User: The target is a putative periplasmic cytochrome c from Sulfurimonas: MKKMILALAATSVLALANDTTVSATMSLMTQGMNQIQAGFLYSNKEDIAAGITVLENANAIFANVDVSHFIKNNNKVQVTHNINKNVDKNIKALKKAVVADNYTDATREYGELTANCIACHKIVRGW

The starting design is a 64-residue minibinder: SHPVVNFLDDEEFAVWIPTNFAFLAYLEARANGDSDGVIEERRQRVIELFEGFPRFVPEHRRRQ

Where does it sit?

Reply: Its first helix lies across a helical face of the target, from F40 and Y103 past Y110 and T114 to I118 and W127. Its second helix meets target N34, Q37 and L41, and its N-terminal loop reaches target M26. All structures and binding effects here are computed, with nothing measured experimentally.

User: Is binding gained or reduced with F13V and F23L?

Reply: Reduced, and sharply, in the prediction. Binder F13 rests against target I118, H121 and W127, and F23 against target Q37, F40, L41 and Y110. This candidate cannot be placed reliably. Smaller side chains may leave both patches underfilled, though their effects can't be separated.

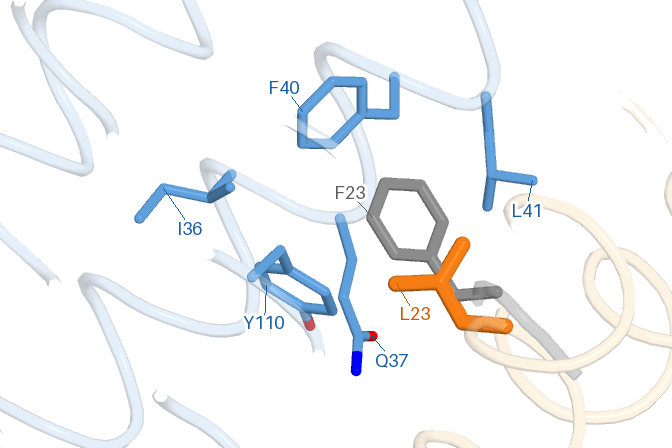
F23L, with the old side chain gray, the new one orange, and target residues including Q37, F40, L41 and Y110 blue. Only one of the repeated predictions is pictured each time, with dashes for its possible hydrogen bonds; a bond that most other predictions lack is treated as absent in the text.

User: How would you describe the impact of R43W on binding?

Reply: Strongly negative, the model suggests. Binder R43 touches target L41 and hydrogen-bonds to its backbone, while the candidate has no dependable pose. A bulky, rigid indole probably cannot reproduce arginine's flexible reach.

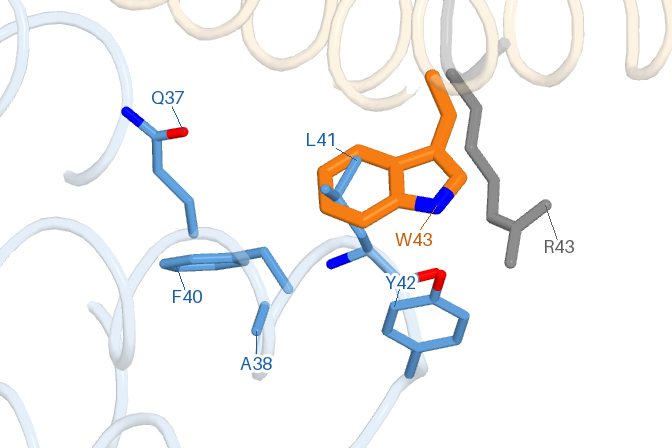
R43W overlaid on the earlier pose, near target F40, L41 and Y42.

User: What are N20M and F56A likely to do to binding?

Reply: They are predicted to diminish it. Binder M20 still touches target Y110 and T114 but lacks asparagine's hydrogen bonds to them. Binder A56 keeps target N34 and loses T30. Either loss could matter.

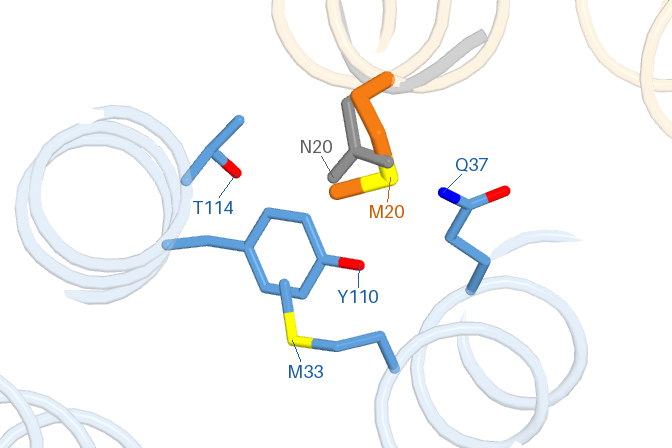
N20M beside target Q37, Y110 and T114.

User: What happens to binding when the binder carries V46A?

Reply: Predicted binding improves, making this candidate the parent sequence, the one on which substitutions build. Position 46 still touches target L41, while binder I47 gains target L41, F50 gains A38 and D10 gains W127. A smaller side chain may let the second helix settle closer, outweighing lost hydrogen bonds to target T114 and the F40 backbone.

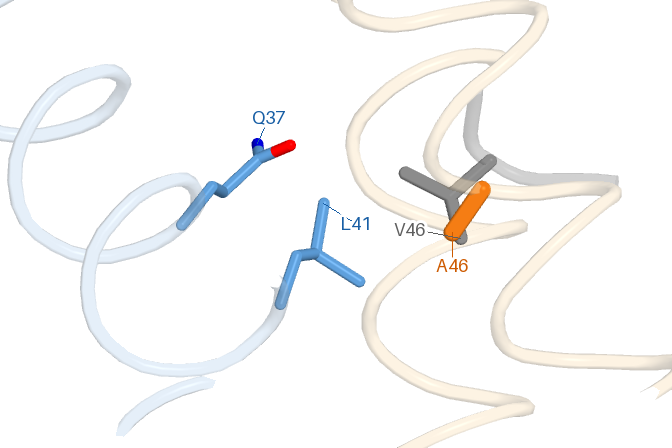
V46A beside target Q37 and L41.

User: Is binding gained or reduced with I17E and F50Y?

Reply: Reduced, by the model's account. Binder E17 still meets target I118, putting a charge against a nonpolar side chain, which may be costly. Binder Y50 adds a hydrogen bond to target N34 but leaves Q37. Neither substitution is tested alone.

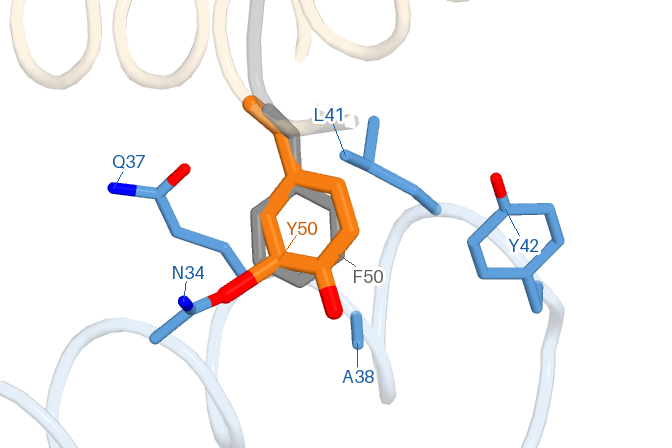
F50Y among target N34, Q37, A38 and L41.

User: How would you describe the impact of F7A?

Reply: Negligible, as computed. Alanine keeps the contact with target M26 and adds a backbone hydrogen bond to target S23, so this loop position seems not to need a ring.

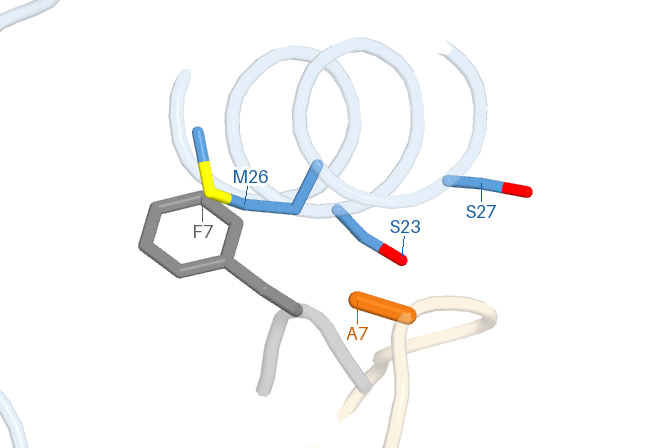
F7A near target S23 and M26, with the old binder overlaid on the new pose.

User: What are W16Y and T19Y likely to do?

Reply: Greatly diminish predicted binding. Binder W16 lies against target M33, T114 and C117, and tyrosine trades all that for a hydrogen bond to target Q37. Binder Y19 also bonds to and presses on Q37, which threonine only grazed. Losing tryptophan's broad nonpolar surface is a plausible cause, though crowding at 19 could contribute.

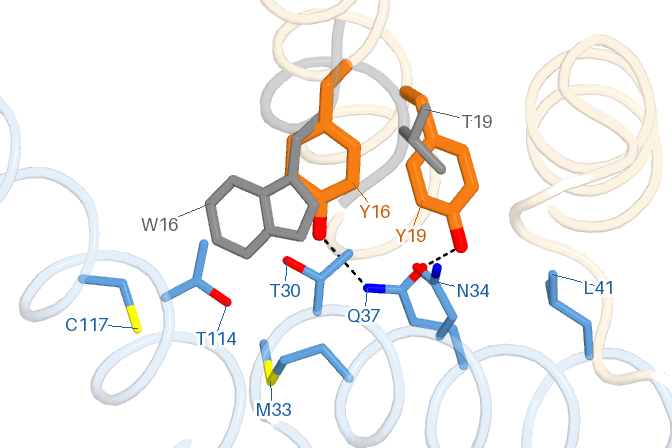
W16Y and T19Y with target M33, Q37, T114 and C117.

User: What happens when the binder carries N20D?

Reply: Modelled binding stays level. Aspartate keeps the hydrogen bonds to target Q37 and Y110, and bonds to T114 instead of simply touching it. A short hydrogen-bond acceptor seems to suit this polar spot, charged or not.

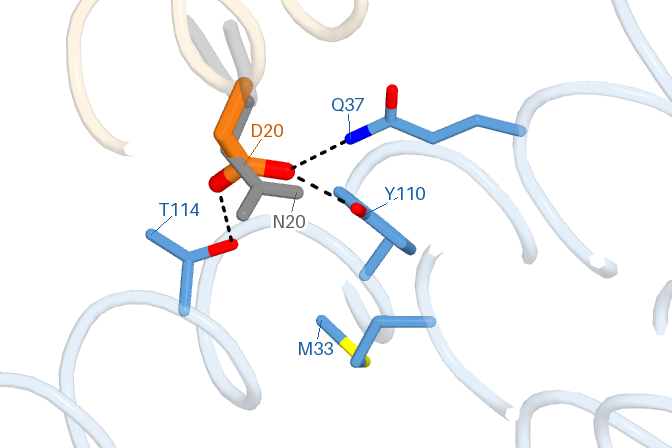
N20D beside target Q37, Y110 and T114.

User: Is binding gained or reduced when F7P joins N20D?

Reply: Neither; it's predicted to be unchanged. Binder position 7 shifts from target M26 to V22 and S23, and D20 again bonds to target Q37, Y110 and T114. Since N20D alone is neutral, the loop appears to tolerate proline.

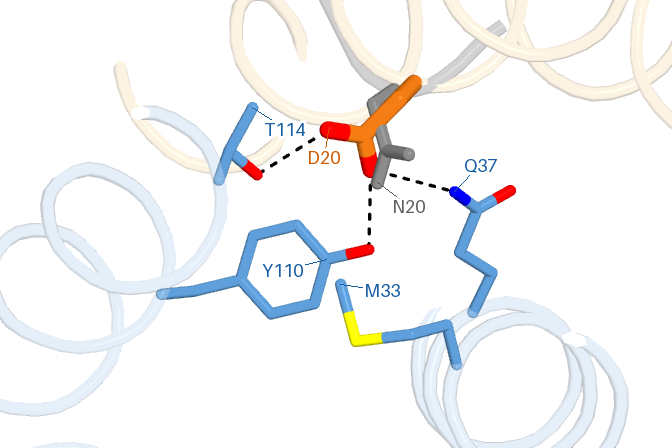
N20D in this candidate, with target M33, Q37, Y110 and T114.

User: How would you describe the impact of L24I with F56S?

Reply: Positive, according to the prediction, and both join V46A in the parent sequence. Binder I24 keeps target Y110 and G111 and adds T114, while S56 only brushes target N34, where phenylalanine made firmer contact. Binder L27 also gains target Y110, and E28 gains T107. Isoleucine's branching may seat the first helix better, but the credit belongs to the pair.

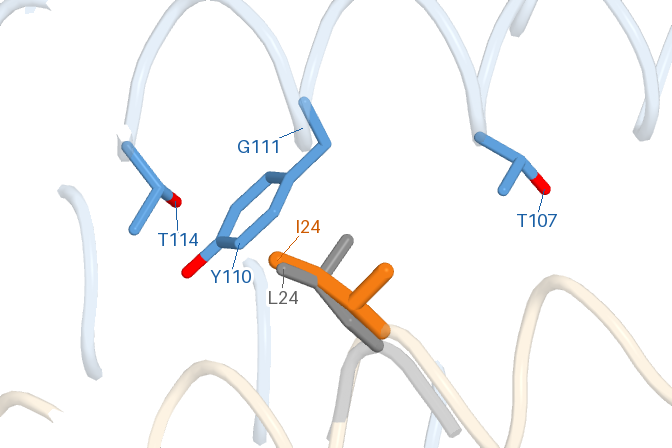
L24I against target Y110, G111 and T114.

User: What are F53L and R61Y likely to do?

Reply: They are expected to diminish binding. Binder F53 skims target T30 and N34, and leucine skims only N34. Binder Y61 hydrogen-bonds to target D47, whereas arginine had no steady partner. Meanwhile binder N6 and D9 lose target R125, so the new contact may come at the loop's expense.

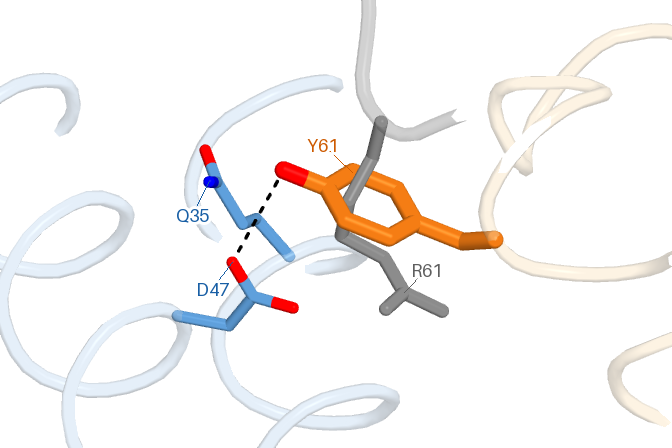
R61Y near target Q35 and D47, with the old binder overlaid on the new pose.

User: What happens when the binder carries V4F and E28R?

Reply: Computed binding holds level. Binder position 4 leaves target D19 for a nonpolar patch including V22, M26, F70 and V124, while R28 nearly lets go of target T107. Binder V5 loses target F70, so the loop may simply be exchanging contacts.

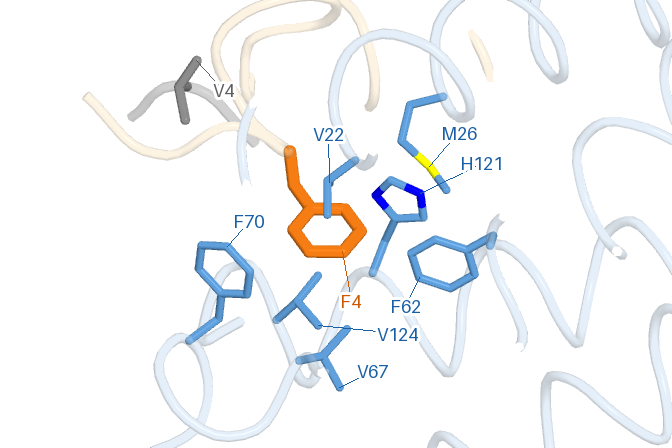
V4F among target V22, M26, F70 and V124, with the old binder overlaid on the new pose.

User: Is binding gained or reduced with A46L and R61I?

Reply: Heavily reduced, the model predicts. Binder L46 still touches target L41, I61 newly reaches target A38, and the loop loses contacts with target R125. Since alanine beats valine at 46, leucine may wedge the helix away, although R61I could share the blame.

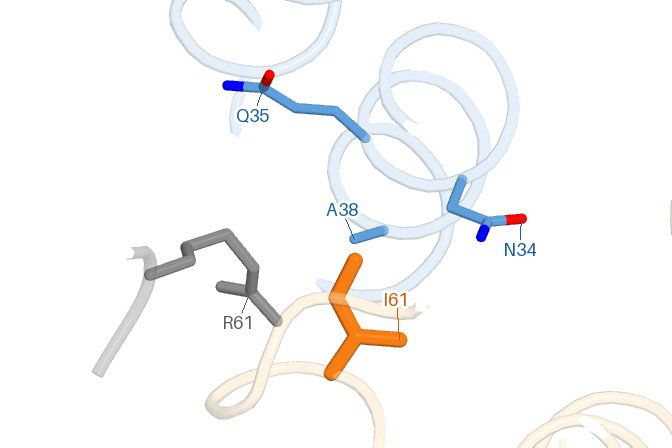
R61I near target N34, Q35 and A38, with the old binder overlaid on the new pose.

User: How would you describe the impact of V5F with E28V?

Reply: Negligible, in the model. Binder position 5 moves from target V22 and F70 to V124 and R125, and V28 touches target T107 as glutamate did. That contact apparently needs no charge.

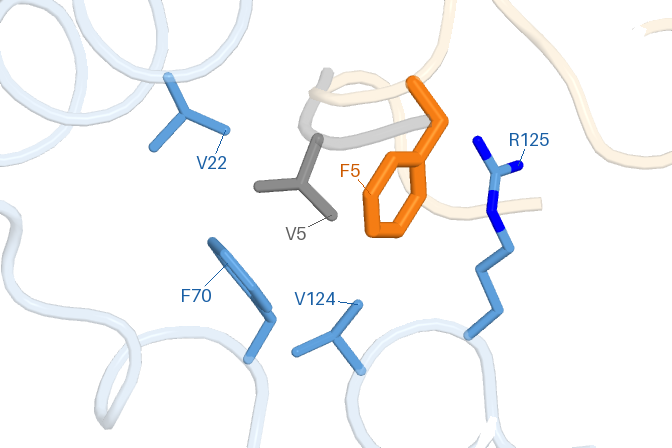
V5F with target V22, F70, V124 and R125.

User: What are L27W and A31L likely to do?

Reply: Diminish binding, going by the prediction. Binder W27 keeps target F40, Y103 and T107 but loses Y110 and the backbone hydrogen bond to T107. Binder L31 extends beyond target Y103 to T104 and T107. Their combined bulk may lift this end of the helix.

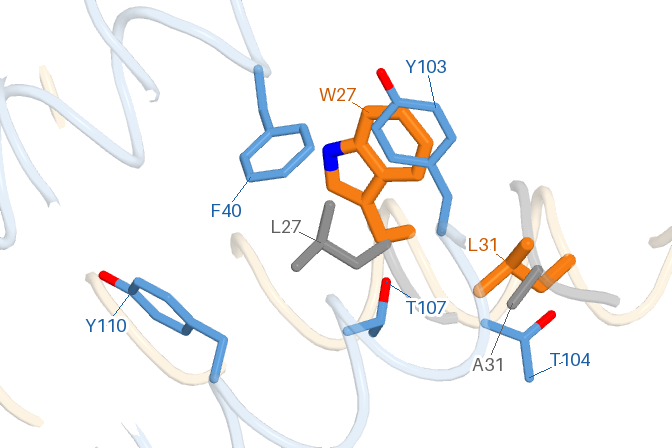
L27W and A31L with target F40, Y103, T104, T107 and Y110.

User: What happens when the binder carries V4F and F7G?

Reply: Binding is expected to stay level. Binder F4 swaps target D19 for V22, F70 and V124, while glycine gives up most of F7's contact with target M26, S27 and T30. The changes may offset each other, or both may matter little.

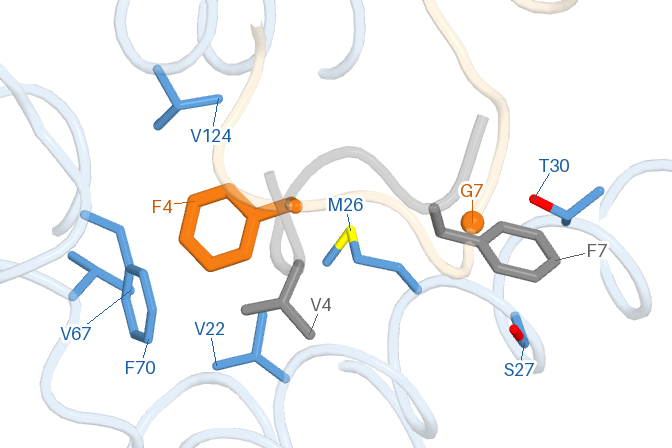
V4F and F7G with target V22, M26, S27, F70 and V124.

User: Is binding gained or reduced with V5F and R30L?

Reply: Neither; the prediction is about the same. Binder F5 again moves to target V124 and R125. Binder L30 stays against target Y103 without arginine's hydrogen bond, suggesting that bond is dispensable here.

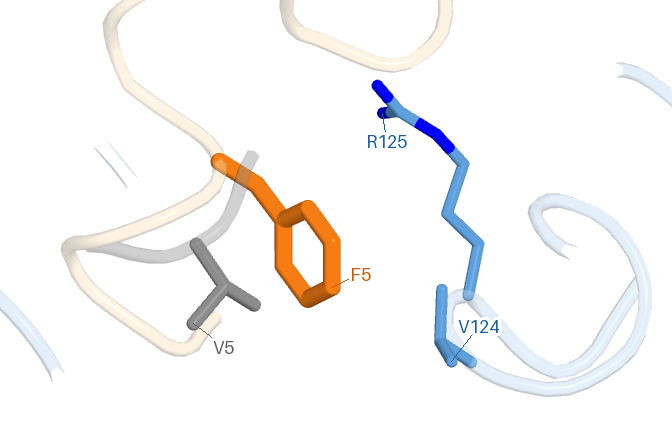
V5F near target V124 and R125, with the old binder overlaid on the new pose.

User: How would you describe the impact of F21A?

Reply: Negative for predicted binding. Binder F21 touches target I118, whereas alanine makes no lasting contact. Binder I17 also loses I118, and W16 loses target C117, so the ring may help position its neighbors.

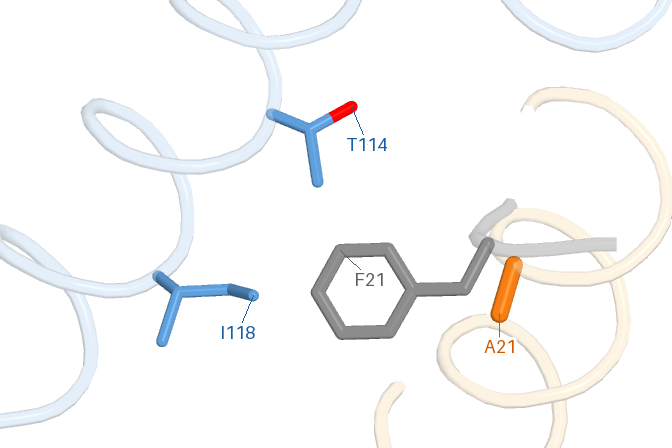
F21A beside target T114 and I118.

User: What are P54N and S56F likely to do?

Reply: They are predicted to enhance binding, so this candidate becomes the parent sequence. Binder N54 hydrogen-bonds to target N34, where proline had no stable contact, while binder R55 loses its backbone bond to N34. Serine at 56 grazed that residue, and the restored F56 has no steady partner. The new side-chain bond, or removing proline from a helix, may help, but neither substitution is isolated.

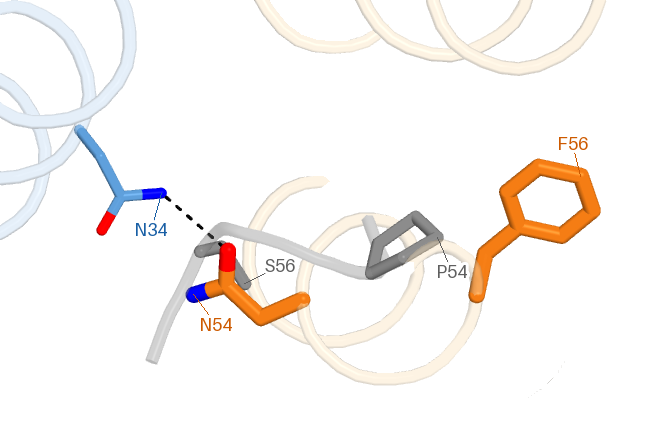
P54N and S56F with target N34.

User: Which candidate ranks highest overall?

Reply: That one, which carries V46A, L24I and P54N and is predicted to bind far better than the start: SHPVVNFLDDEEFAVWIPTNFAFIAYLEARANGDSDGVIEERRQRAIELFEGFNRFVPEHRRRQ

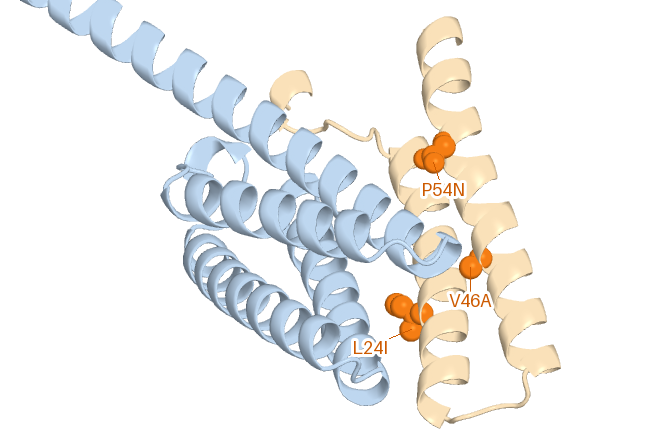
The whole complex, with the target pale blue, the binder pale orange, and side chains that differ from the start as orange spheres.

User: What does this target want from a binder?

Reply: The predictions favor large aromatics along the first helix: F13 against target I118, H121 and W127, W16 against target M33 and C117, and F23 against target F40, L41 and Y110. That evidence comes from paired substitutions. Binder F21 is supported by a single substitution, although its direct contact is absent from the final complex. The favored helix also has a short polar residue at 20, facing target Q37 and Y110, with medium aliphatic residues at 24 and 27 and a small one at 31.

On the second helix, they favor R43 bonding to the backbone of target L41, alanine at 46, F50 over target A38 and L41, and N54 bonding to target N34. Binder positions 4, 5, 7, 28 and 30 tolerate the substitutions tried, without gain. The predictions argue against shrinking the first helix's aromatic anchors, adding bulk at 43, 46 or the 27 and 31 pair, and assuming that extra peripheral contacts mean stronger binding.